The starting design was an 85-residue helical minibinder that laid its third and fourth helices against a mostly helical patch of a bacterial antibiotic biosynthesis monooxygenase.

Target: MQQRGNKMSAATVVVSFQAKPDQVESLLKFLSGVQSRVIEAGCLSISLLQDQDDPTRIFEIEVWKTADGHQKFVQSATTSGAFKPFETLLAGPIKANYLKTVKHSEA

Starting binder: LEELAERIIELARRAERTRDPRERERIRREARRRMREFRREAKRQGYTEESLMGFLQRMAPAFIDAAGDGLLFDIFFDFLERLGQ

A model of the two together, with the target as the first chain:
Amino acid sequence: MQQRGNKMSAATVVVSFQAKPDQVESLLKFLSGVQSRVIEAGCLSISLLQDQDDPTRIFEIEVWKTADGHQKFVQSATTSGAFKPFETLLAGPIKANYLKTVKHSEA
Amino acid sequence: LEELAERIIELARRAERTRDPRERERIRREARRRMREFRREAKRQGYTEESLMGFLQRMAPAFIDAAGDGLLFDIFFDFLERLGQ
């Protein structure tokens, strides 16, 4: 039996941001402010994370109802241009990885 | 147009140092009015969508610093979404 419902199952997305050195705080503030809209769009949970050694490396771990929901959110935000004013905070491109759970363990 | 943007930024700073719920709601209403005023003035001055976006890119760091994830962020984000449509 083969699973075929990836777009209908929960999906984990890791989004990576590279902040300009002098814009780290601003990027964190912006991403924090956007979280409620990400939840409204179908995200089940979102964590904003920062590398402990390199403060310019910022990550979001997002769990979505479907991978399609994330893709639609990104498409809508891109089409509207709502993120354009904030692109000046970044030193490089935003990267998103769509992930499936291979094994889960808890303490 | 810059003066209007600076007034909105100052309103965001005030919102973040205000704790009284009634005053915070008054600030939200004023922010909506100022953003409508900003849009009207940009249109009157002949800003295109592209030139207005360039203006907003210059001002965004100051607004984000003032507003953060606070009271006025959603209003500003809504404004950006409508401007791009």

The binder's I64, F73 and F77 gathered around the target's F30, while M53, Q57, A60 and L80 rested on the target's P85. At the edge, the binder's D78 and E81 formed salt bridges with the target's R37. All structures and binding effects here came from computation, not experiment. Each design was built on the best one so far, the baseline, and mutation positions refer to the binder.

Computed against the starting baseline, E to R at position 81 was negative for binding. The glutamate had paired with the target's R37, and with arginine the model found no reliable placement for the binder. Replacing an attraction with two neighboring positive charges was the likely cause.

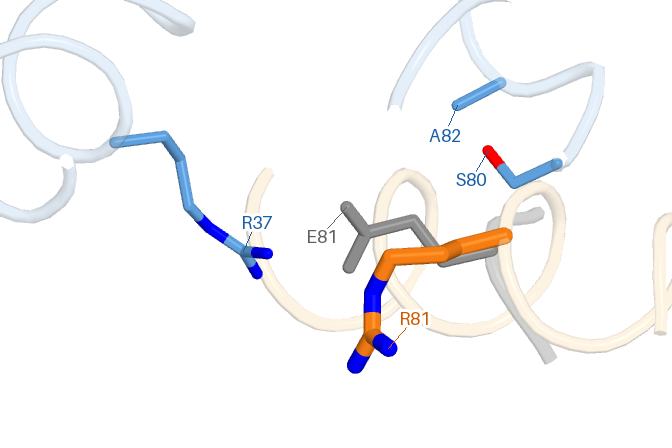
E to R at position 81 near target R37, S80 and A82, with the old side chain gray, the new one orange and target residues blue. Throughout, dashed lines are the polar contacts of just the one model drawn; only those that persist from model to model count as bonds in the text.

The variant with P to K at position 61 behaved as a much improved binder in the model. The proline had only grazed target Q23, S26 and L89, and the lysine made no lasting contact. Elsewhere, binder L56 picked up target P85 and binder F73 picked up target F86, while Q57 lost target K84 and A60 left P85. The benefit was probably indirect, since removing a proline can let a helix form and seat more regularly. This became the baseline.

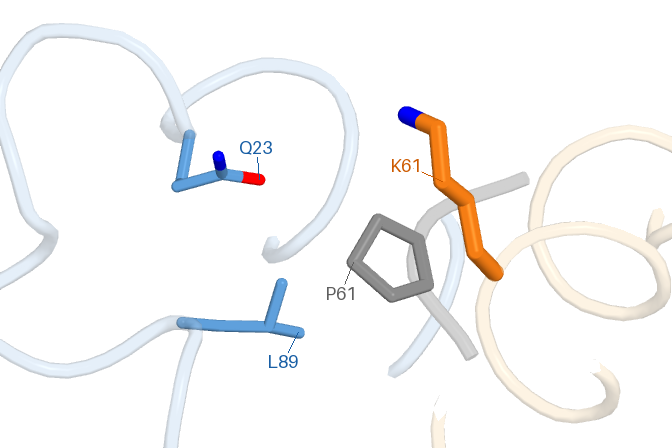
P to K at position 61, with target Q23 and L89.

In silico, combining M to K at position 53, A to F at position 60 and D to N at position 74 sharply lowered affinity. M53 had lain against target K84 and P85, A60 had touched F86, and D74 had paired with R37. No dependable complex emerged. Charge repulsion, crowding and a lost salt bridge were all plausible, but could not be separated.

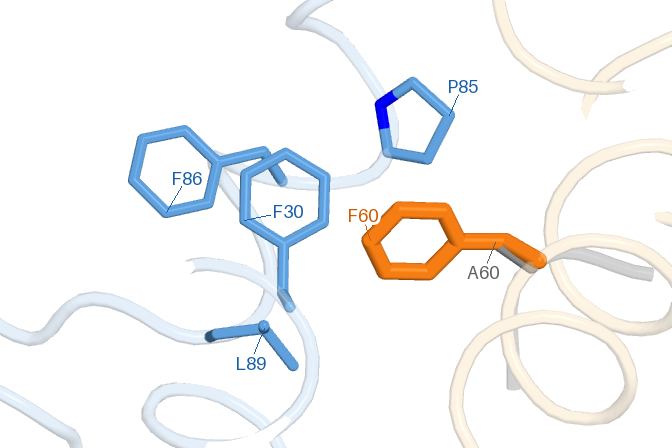
A to F at position 60, with target F30, P85, F86 and L89.

Together, A to G at position 60, D to Y at position 74 and E to S at position 81 were computed to be strongly negative for binding. The model could not settle on an arrangement. The design gave up acidic partners of target R37 and put a helix-weakening glycine where alanine had met target F86, and either could have hurt.

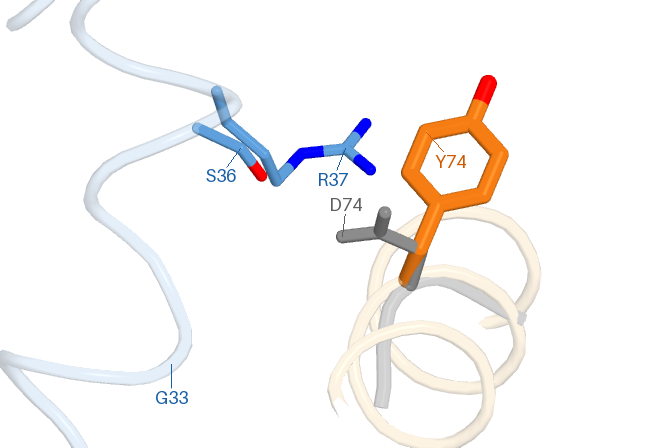
D to Y at position 74, overlaid on the earlier design's pose, with target G33, S36 and R37.

With I to E at position 64, the design was modelled as a severely compromised binder. The isoleucine had nestled among target S26, K29, F30, F86 and L89, and the glutamate version had no convincing docked position. Burying a carboxylate among those greasy side chains would likely cost more than nearby K29 could repay.

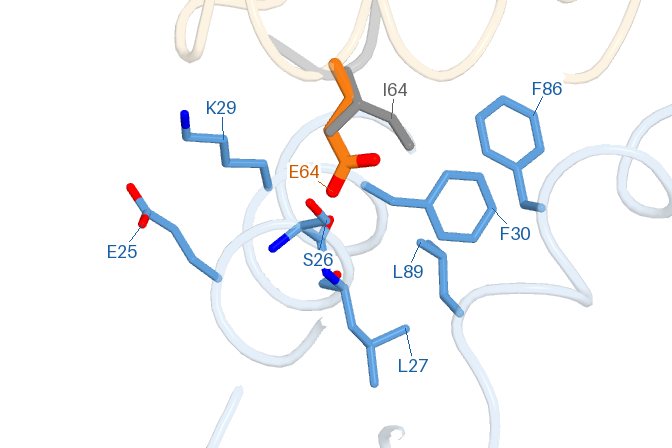
I to E at position 64, overlaid on the earlier design's pose, with target residues including K29, F30, F86 and L89.

F to M at position 77 raised the predicted affinity. Methionine kept the ring's contacts with target R37, A82, F83 and F86, though not V34. The contacts alone did not explain the gain, but a flexible hydrophobic chain may have fitted the hollow more comfortably than a rigid ring. The mutation was carried forward.

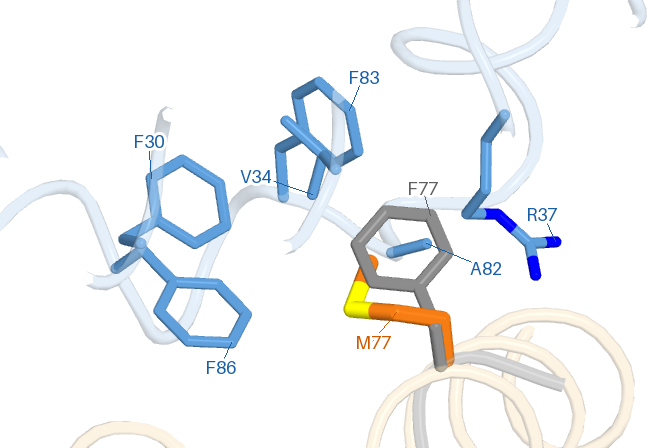
F to M at position 77, with target F30, V34, R37, A82, F83 and F86.

Against that baseline, F to W at position 76 was computed to be very unfavorable for binding. The phenylalanine had leaned on target F86, whereas tryptophan left the binder's placement uncertain. The larger ring system probably did not fit the space.

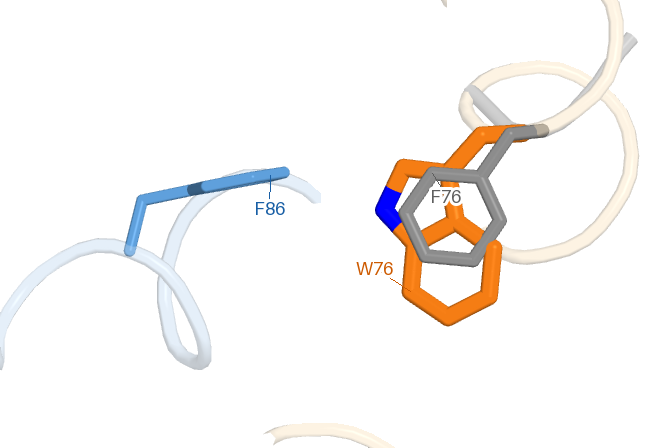
F to W at position 76, with target F86.

A design carrying E to D at position 49, L to M at position 80 and E to S at position 81 came out as a much poorer binder in the model. Position 49 went from brushing target G81 and K84 to no consistent contact. M80 held target A82 and P85 but lost F86, and S81 traded the R37 salt bridge for a faint touch on target S80 and A82. A new backbone hydrogen bond between binder D74 and R37 apparently did not compensate.

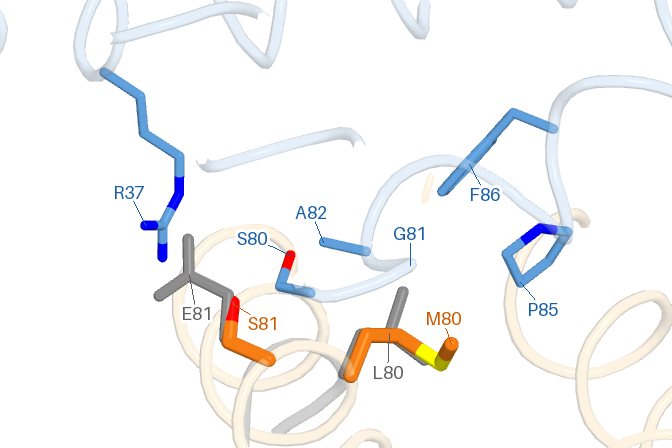
L to M at position 80 and E to S at position 81, with target residues including R37, A82, P85 and F86.

In silico, R to T at position 34, E to Q at position 49 and G to Q at position 70 jointly raised affinity. Q49 now hydrogen-bonded to the backbone of target S80 and sat against target G81. Q70 reached the backbone of target G33, where glycine had offered nothing. Position 34, on the second helix, had no stable target contact either way, and binder F73 lost target F86. Glutamine's long, neutral amide suits exposed backbone, although no single mutation could be credited. All three entered the baseline.

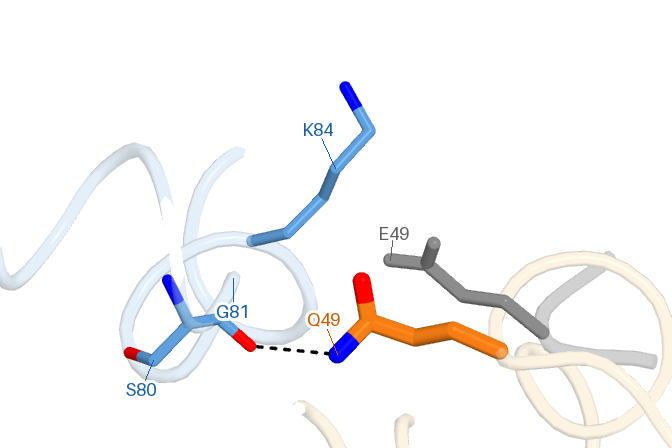
E to Q at position 49, with target S80, G81 and K84.

The combination of M to W at position 53, A to I at position 60 and E to H at position 81 was computed to be heavily negative for binding. W53 kept target K84 and P85, I60 added P85 to its F86 contact, and H81 lay against target S80 instead of pairing with R37. Binder M77 gained target V34, but D74 lost its salt bridge, F76 lost F86 and L80 lost P85. The added bulk may have shifted the helices.

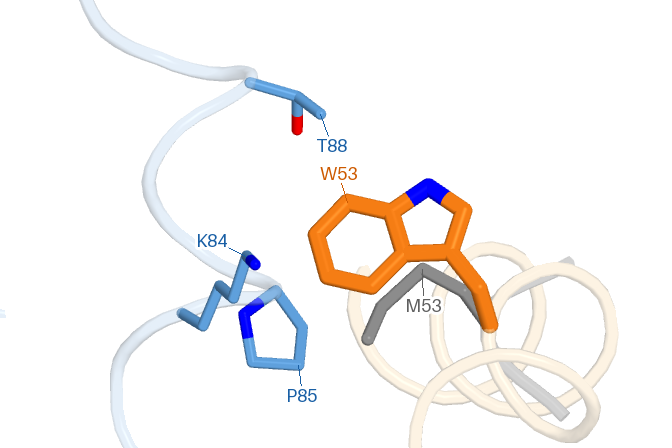
M to W at position 53 in the combined design, with target K84, P85 and T88.

On its own, M to W at position 53 gave a weaker binder in the model. Tryptophan touched the same target K84 and P85 as methionine, and binder A60 gained P85, so the contacts offered no clear reason. The drop was smaller than in the combination, suggesting that the mutations at 60 or 81 had added harm.

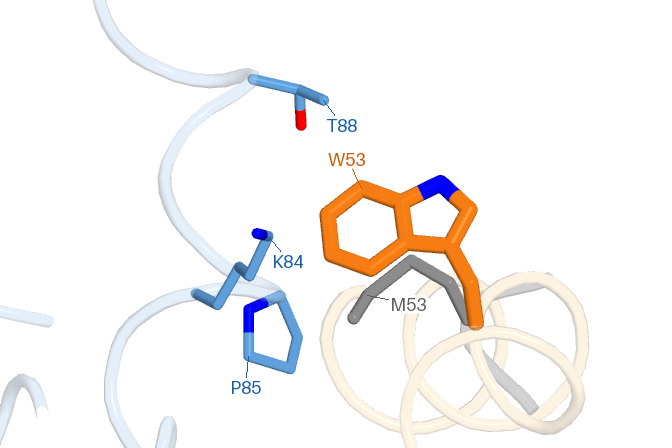
M to W at position 53 alone, with target K84, P85 and T88.

G to F at position 84 left predicted affinity essentially unchanged. Both residues only skimmed target S80, so the ring seemed to have little to grip at this end of the binder. Binder Q49 lost its hydrogen bond and M77 lost a contact with target F30, without evident cost. The baseline kept its glycine.

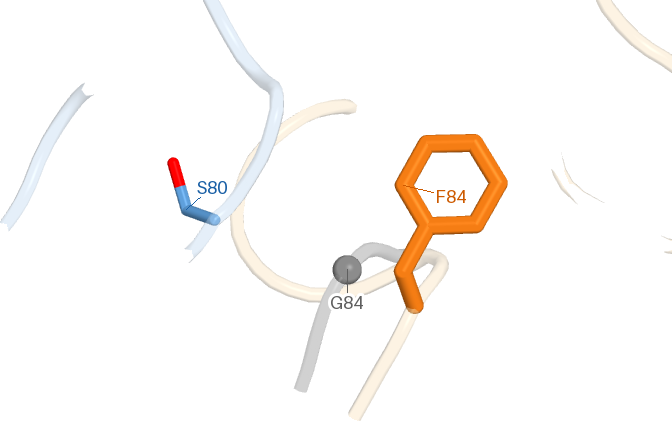
G to F at position 84, with target S80.

Computed against the baseline, Q to N at position 57, M to D at position 77 and E to D at position 81 were deeply negative for binding, and no credible complex formed. Q57 had rested on target P85, M77 had sat among F30, F83 and F86, and E81 had reached R37. All three replacements were shorter, and a charge among those aromatic rings was a likely, though unisolated, culprit.

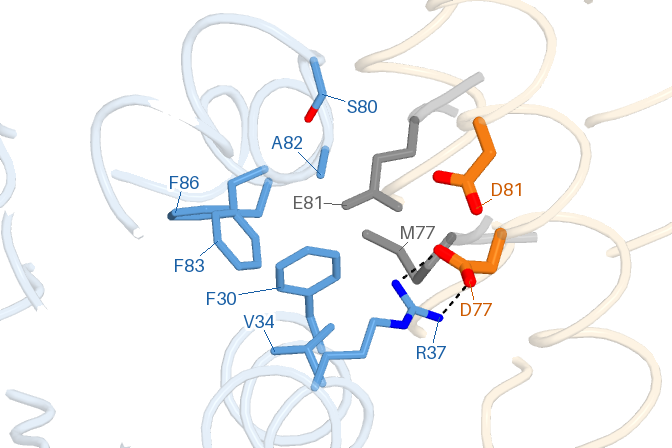
M to D at position 77 and E to D at position 81, with target residues including F30, R37, F83 and F86.

The variant with F to V at position 76 was modelled as a badly compromised binder. Valine no longer held target F86, presumably because it was too short. Binder M77 also lost target F30, while D74 gained a backbone hydrogen bond with R37.

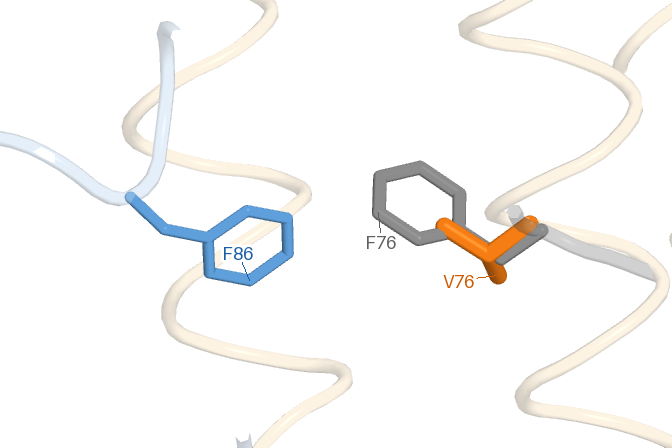
F to V at position 76, with target F86.

In silico, M to K at position 53, L to I at position 56 and Q to I at position 70 greatly lowered affinity, leaving the docking unresolved. M53 and L56 had both covered target P85, and Q70 had bonded to the backbone of target G33, which an isoleucine side chain cannot do. The lysine may also have been repelled by target K84, but it was never tested alone.

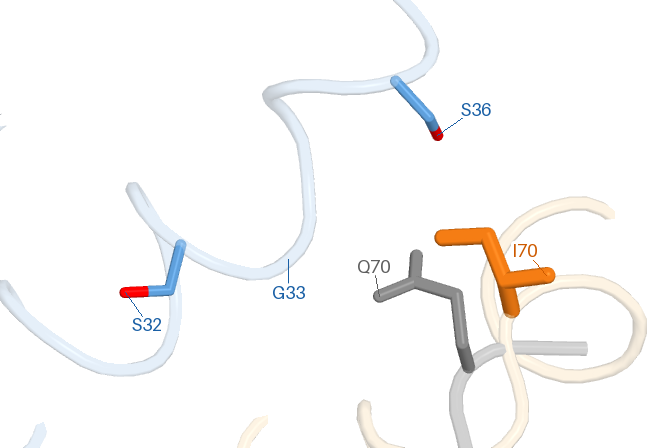
Q to I at position 70, with target S32, G33 and S36.

F to I at position 76 was computed to be negative for binding, though less so than valine. Isoleucine also missed target F86. Binder Q57 gained target T88 and D65 gained hydrogen bonds to S26 and K29, while Q49 lost its hydrogen bond, I64 lost K29 and M77 lost F30. With both smaller and larger replacements faring worse, phenylalanine appeared to have the shape this spot needed.

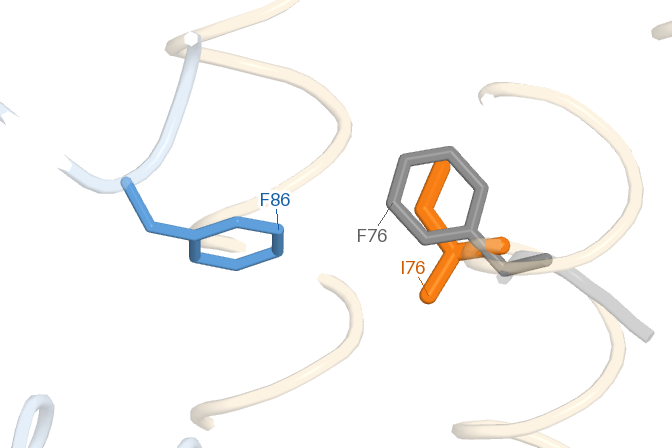
F to I at position 76, with target F86.

The best design therefore carried R to T at position 34, E to Q at 49, P to K at 61, G to Q at 70 and F to M at 77. It was predicted to bind far better than the start, with a confidently modelled interface.

Final binder: LEELAERIIELARRAERTRDPRERERIRREARRTMREFRREAKRQGYTQESLMGFLQRMAKAFIDAAGDQLLFDIFMDFLERLGQ

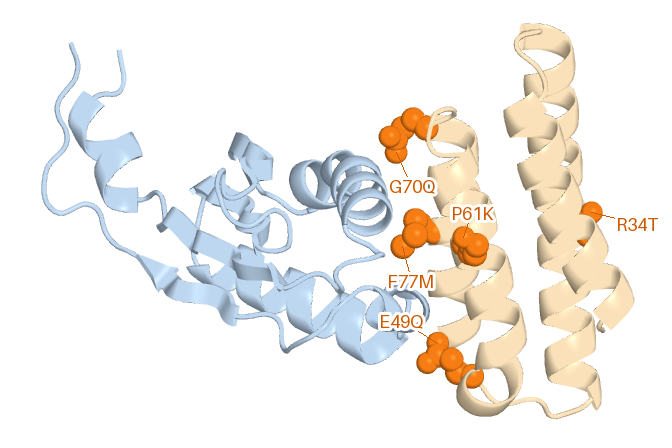
The whole final complex, with the target pale blue, the binder pale orange and side chains that differ from the start as orange spheres.

For this target, the predictions favored a closely fitted hydrophobic center over F30, F83, P85 and F86. On the binder, that meant isoleucine at 64, phenylalanine at 76 and methionine at 77, supported by M53, L56, Q57, A60, F73 and L80. They also favored acidic residues at 74, 78 and 81 around the target's R37, although only 81 was probed alone. Glutamines at 49 and 70 could reach the target's backbone at the rim, but their benefit was seen only as part of a group. Position 61 did much better with lysine than proline, and bulk at 84 added nothing.

The things to avoid, by these predictions, were a charge in the hydrophobic center, a positive residue at 81 facing R37, tryptophan at 53 or 76, and side chains at 76 too short to reach the target's F86.